Mutating a nanobody against a DUF937 domain-containing protein

The target is a DUF937 domain-containing protein from Hyphomicrobiales, or possibly one domain of it: MGILDGLLGNVLSALKGQGSSPEALGETLNKALANTQFGSLDGVLSQLQSSGLGTQVASWLGQGDNLPISADELRSALGNEQLQKLGTQLGIPMDQVGELLAKVLPPTVDKLSPDGMLKPPIGPTPG

The starting binder is a 112-residue nanobody: EVQLVESGGGLVQAGGSLRLSCVASGITLRNGAQAWYRQPPGNERDWVATIRRTMTFYADSVKGRFTVSRDNAKNTLYLQMNSLEPEDTATYYCWDKAFDIWGQGTLVTVSS

Co-folded model of the target and the binder:
Amino acid sequence: MGILDGLLGNVLSALKGQGSSPEALGETLNKALANTQFGSLDGVLSQLQSSGLGTQVASWLGQGDNLPISADELRSALGNEQLQKLGTQLGIPMDQVGELLAKVLPPTVDKLSPDGMLKPPIGPTPG
Amino acid sequence: EVQLVESGGGLVQAGGSLRLSCVASGITLRNGAQAWYRQPPGNERDWVATIRRTMTFYADSVKGRFTVSRDNAKNTLYLQMNSLEPEDTATYYCWDKAFDIWGQGTLVTVSS
């Protein structure tokens, strides 16, 4: 059985808190990515940077709003072979993996803790 | 208590170099995401560089001139700034993503 079933239904369930915290989703994606050449979420981020999308990735790791990424940009950067492997691990068709990642990567990366554990935000007041 | 303290700022002539340090207390920087931001006088804070684990990211305006790094044994984040230009004049802040905390900043002034 796939780690995620269906595109929107499983994403919404994961986001709504049934083991669906950003850390849990990040762990799920990391496990699925382990059998791709990327190896992990960090491997995906490195590939996106190498493909000219580093500004988007940096926005997800930084303070403030996340820049979007499109499914086409993800397909172009990650390649169909690896998206097929990821789709197999997630239990979704390859042609939907780009759309899934476009929706979940920015918030998932934005919320990851250093060790994969989400900590509640400490107030929003720099300075 | 959790604290980030920047140092290493100062006055430097255009073309010069500085290395900024950000020492963390109360948190461990290892494997996390940290960033340098800068606030030019009278302007909003701008992103400069980010490190997560071993990956580094840079704003276009500093690529090739600045290098972010981290010494995990010293729990210290660095920003090596080379080929400085007057537009690099700003207060530089370090930021830790996991705790969403900022240092107090260190002023860098680049003169012509």

All structures and changes in binding described here are computed, and none has been measured. Numbering runs sequentially along each chain, with no antibody scheme. Residues belong to the nanobody unless marked as the target's.

The site joins two stretches of the target, D42 to Q63 and V109 to K119, each partly helix and partly loop. At the start, R52 and R53 in CDR2 form salt bridges with target D42, while M55 and F57 lie against helical surface. In CDR3, K97 pairs with target D110. Each step is compared with the incumbent, the best design so far, and its mutations are kept only if it wins.

Step 1, F57I, is expected to give a much weaker binder. The phenylalanine covers target Q49, G54, V57, A58 and L61, and with isoleucine no reliable complex is predicted. A shorter, branched side chain probably cannot replace the broad ring.

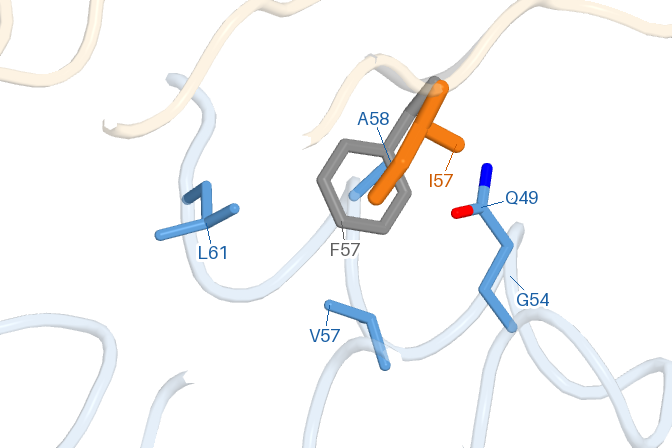
F57I on the incumbent's pose, with the old side chain gray, the new one orange, and target Q49, V57 and L61 among the residues in blue. Dashes in these pictures mark polar contacts in a single prediction; a bond that most other predictions lack is treated as absent in the text.

Step 2 tries R30N+N31F+F57Y+D100H, and a much weaker binder is expected. R30 and N31 only graze target P114, and D100 grazes target Q63, so F57 is the one substantial contact altered. That makes it a suspect, but the variant's placement is uncertain and the mutations cannot be separated.

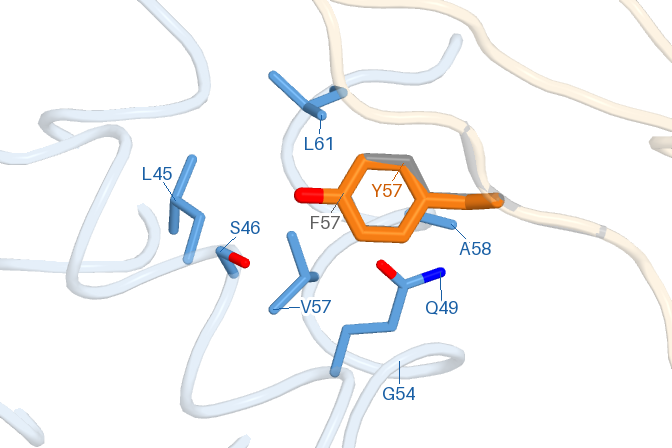
F57Y overlaid on the incumbent's pose, near target Q49, V57 and L61.

With K97L, step 3 is expected to yield a far weaker binder. Besides its salt bridge, the lysine hydrogen-bonds to the backbone of target W60 and D110. Leucine can make none of these polar interactions, which plausibly explains why no dependable pose emerges.

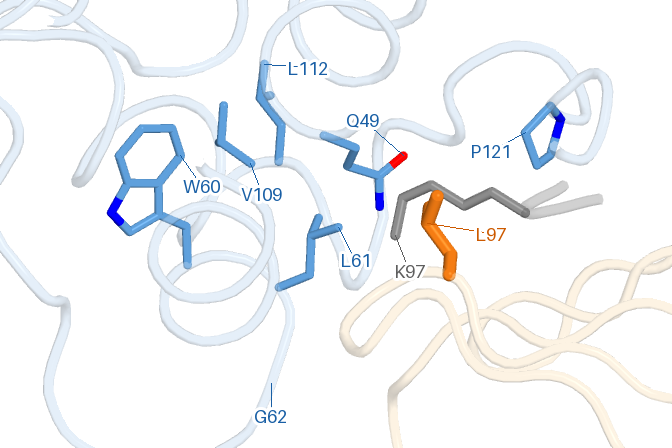
K97L beside target W60, L61, V109 and L112.

Step 4 makes R52T, expected to be a weaker binder. Arginine reaches both target D42 and L61, whereas the threonine variant cannot be placed with confidence. Threonine is probably too short to occupy this space.

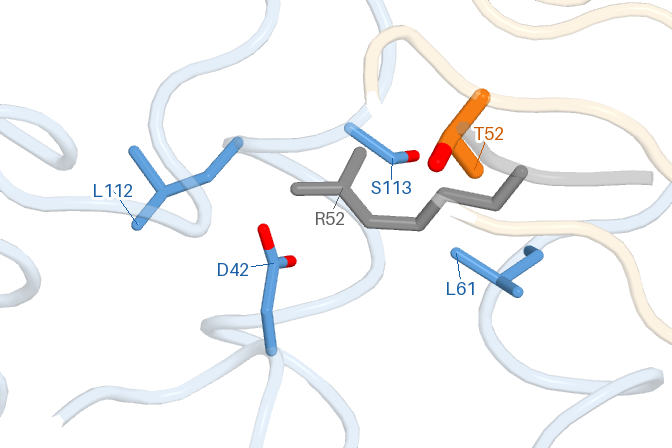
R52T with target D42, L61, L112 and S113.

For R53W+A98M in step 5, the expectation is a weaker binder. Tryptophan cannot keep the salt bridge to target D42, and methionine adds bulk where alanine just brushes target P114. Either could matter, and there is no trustworthy pose to inspect.

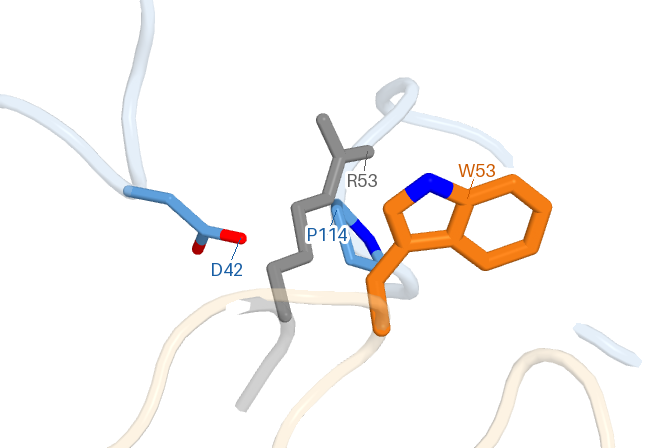
R53W with target D42 and P114.

Step 6, N31Y+R52W+M55L+T56L, is expected to be a much stronger binder and becomes the incumbent. Position 52 gives up its salt bridge, and the tryptophan settles against target L45, L61, V109, L112 and S113, a mostly nonpolar patch suited to a large ring. Y31 now rests on target D115. L55 keeps methionine's contacts, and L56 keeps the backbone hydrogen bond to target Q49.

The pose also shifts, creating backbone hydrogen bonds from T28 to target M117 and from A33 to target S113. W52 shows the most striking change in contacts, but the gain belongs to the four mutations together.

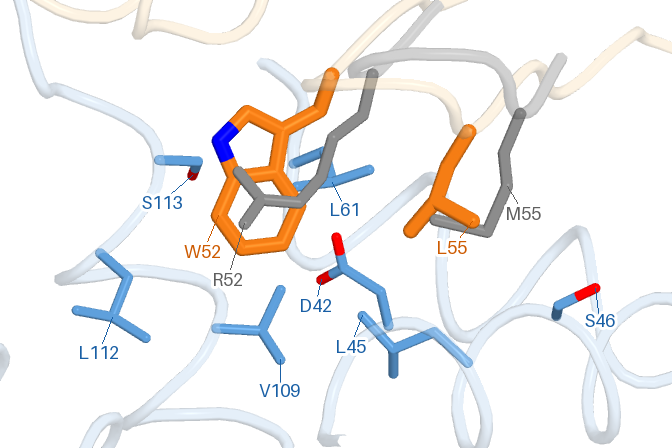
R52W and M55L among target D42, L45, L61, V109 and L112.

Step 7 introduces Q34H in CDR1, which is expected to make a stronger binder and is kept. Neither side chain holds a lasting contact with the target, so the effect is presumably indirect. Elsewhere, R53 gains target G116 and L118, the Y58 backbone bonds to target Q49, and T28 loses its bond to target M117. These trades offer no clear explanation.

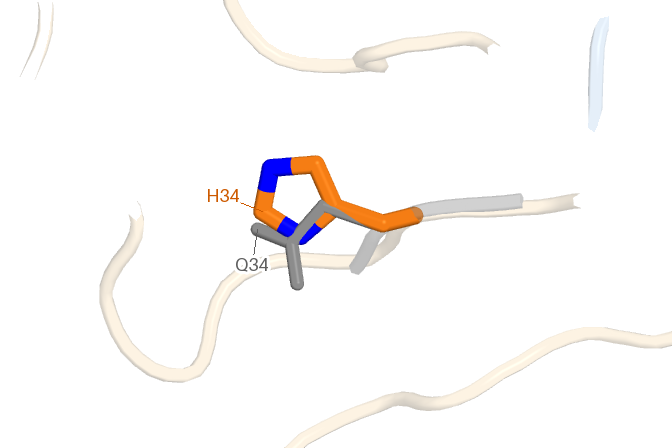
Q34H, with no target residue near enough to draw.

G32L, in step 8, is expected to produce a much weaker binder. Glycine lies in glancing contact with target S113 through G116, and the leucine variant finds no convincing pose. There may be no room for a large side chain so close to this loop.

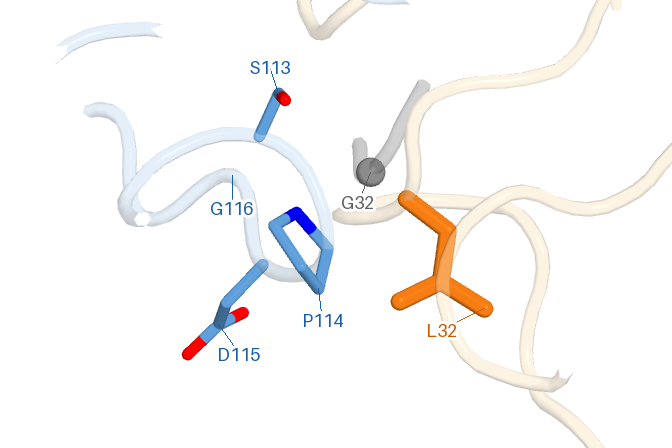
G32L on the incumbent's pose, beside target S113, P114, D115 and G116.

Step 9 combines Y31P+A33T, with a far weaker binder expected. Proline retains little of tyrosine's contact with target G116. Position 33 loses its backbone hydrogen bond to target S113 and bonds to the backbone of target L61 instead. Both changes may disturb how CDR1 lies along the target.

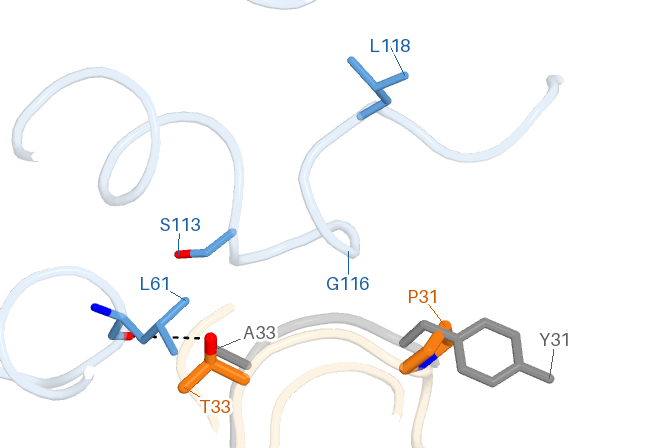
A33T and Y31P with target L61, S113, G116 and L118.

In step 10, Y31W+G32H+R53Y+F57S is expected to be a much weaker binder. It removes a salt bridge to target D42, takes the ring off target Q49, V57 and L61, and enlarges two residues near target G116. With no reliable pose, the blame cannot be divided.

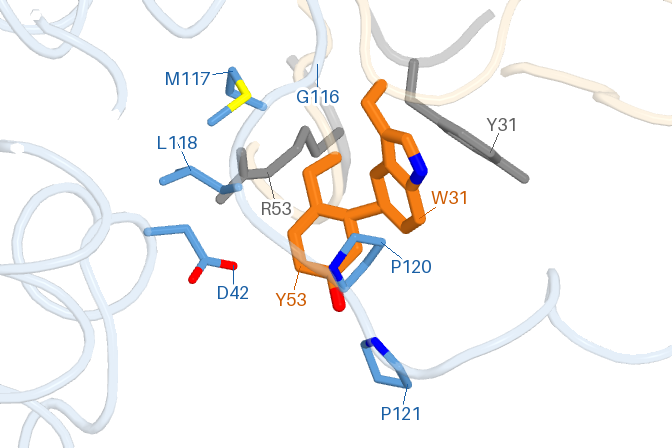
R53Y and Y31W with target D42, G116, M117 and L118.

Step 11 tests F57Y+D100V, and the expected result is a much weaker binder. Tyrosine touches the same target residues as phenylalanine, valine loses a faint contact with target Q63, and Y58 no longer bonds to target Q49. These modest changes hardly explain so large a drop.

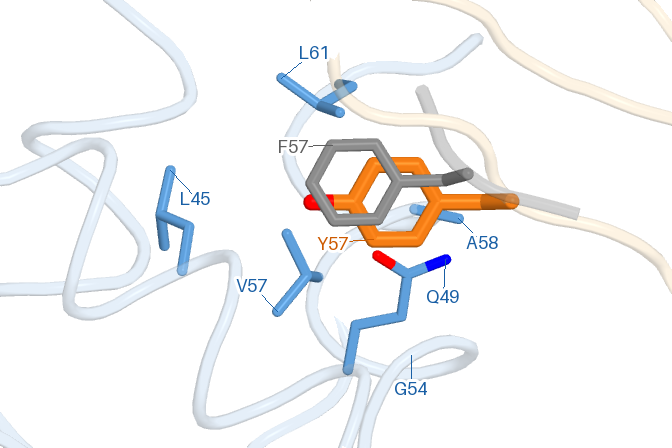
F57Y beside target Q49, V57 and L61.

Y31S+D100K, step 12, is expected to be a stronger binder and takes over as incumbent. Neither new side chain does much directly: serine gives up target G116 and only skims target D115, while lysine has no stable target partner. However, G26 and T28 now form backbone hydrogen bonds with target K119 and M117, and I27 meets target L118 as R53 leaves it. A smaller residue at 31 may let CDR1 align with this loop, although the charge reversal at 100 could also contribute.

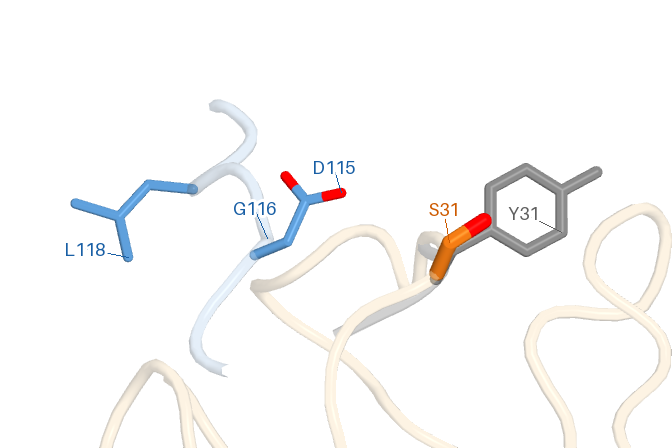
Y31S near target D115, G116 and L118.

Step 13 pairs F57I+F99W and is expected to give a weaker binder. Isoleucine picks up target G54 but loses target L61. Position 99 leaves target G116, M117 and L118 for target P126, and the new contacts of G26, I27 and T28 disappear. Both sides of the interface change, so either mutation could be responsible.

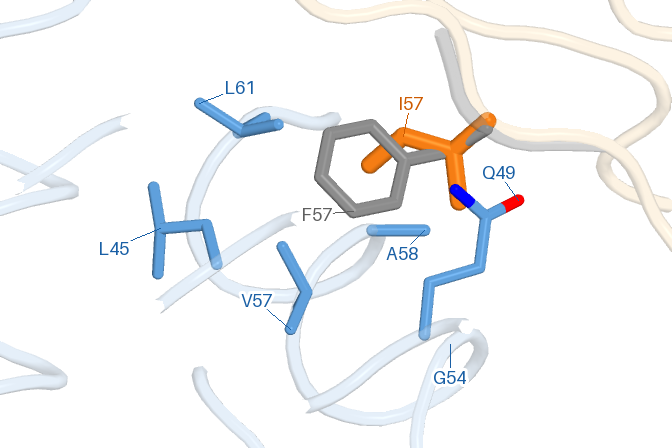
F57I with target Q49, G54, V57 and L61.

From W52D+L55V in step 14, a far weaker binder is expected. Aspartate replaces the ring on the nonpolar patch with a small negative group, and valine shortens the side chain lying on target D42 and L45. No credible pose remains. Losing tryptophan is the likelier cause, though it is not tested alone.

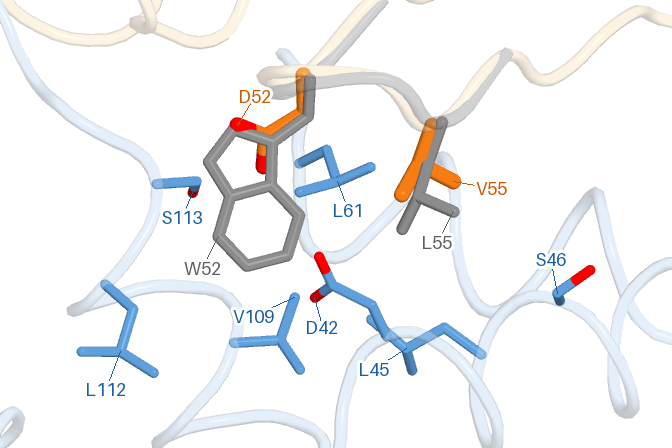
W52D and L55V on the incumbent's pose, with target D42, L45, L61, V109 and L112.

Step 15 makes F57Y by itself, expected to be a weaker binder. The ring keeps target Q49, V57 and L61 and adds target G54, while R30 loses target M117. The extra hydroxyl may be poorly accommodated on this largely nonpolar surface, a reading consistent with steps 2 and 11.

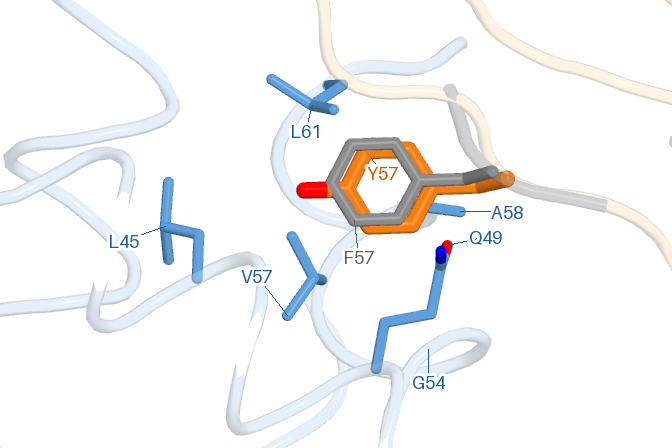
F57Y among target Q49, G54, V57 and L61.

With W95H in step 16, the design is expected to be a weaker binder. Histidine gains a hydrogen bond to target Q63 but loses tryptophan's contact with target G62. Elsewhere, R30 loses its salt bridge to target D115, and I27 parts from target L118. The new bond apparently does not repay these losses.

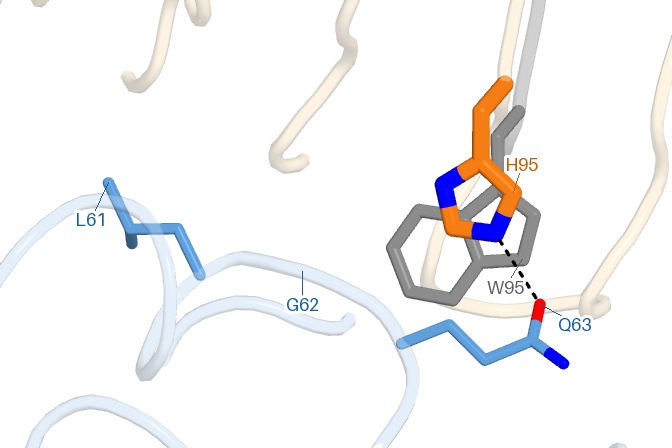
W95H beside target L61, G62 and Q63.

Step 17, L55M+K100N, is expected to yield a weaker binder. Methionine touches target D42 and L45 as leucine does, and asparagine just reaches target Q63. R30 loses its packing against target M117, as does K97 against target D110, but the mutated residues' own contacts leave the result unexplained.

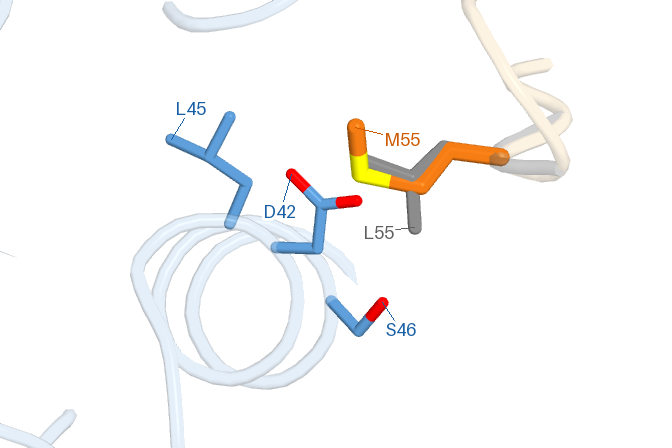
L55M with target D42, L45 and S46.

The best design is therefore that of step 12, which carries N31S+Q34H+R52W+M55L+T56L+D100K and is expected to be a much stronger binder than the start: EVQLVESGGGLVQAGGSLRLSCVASGITLRSGAHAWYRQPPGNERDWVATIWRTLLFYADSVKGRFTVSRDNAKNTLYLQMNSLEPEDTATYYCWDKAFKIWGQGTLVTVSS

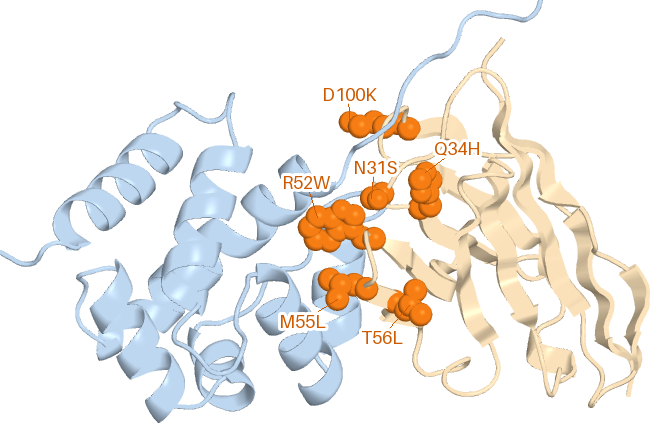
The whole final complex, with the target pale blue, the nanobody pale orange and the side chains that differ from the start as orange spheres.

Against this target, the predictions favor a nonpolar CDR2 core around target L61: tryptophan at 52, phenylalanine at 57 and leucine at 55 alongside, although W52 and L55 are only tested in combination. Around that core they favor lysine at 97 for target D110, tryptophan at 95 over target G62 and Q63, and, less certainly, arginine at 53 for target D42 and phenylalanine at 99 on target G116 to L118. In CDR1 they favor histidine at 34 and small residues at 31 to 33, with the backbone bonding to target S113, M117 and K119. They disfavor isoleucine or tyrosine at 57, short polar residues at 52, bulk at 32, and trading the charge at 97 for a hydrophobic side chain.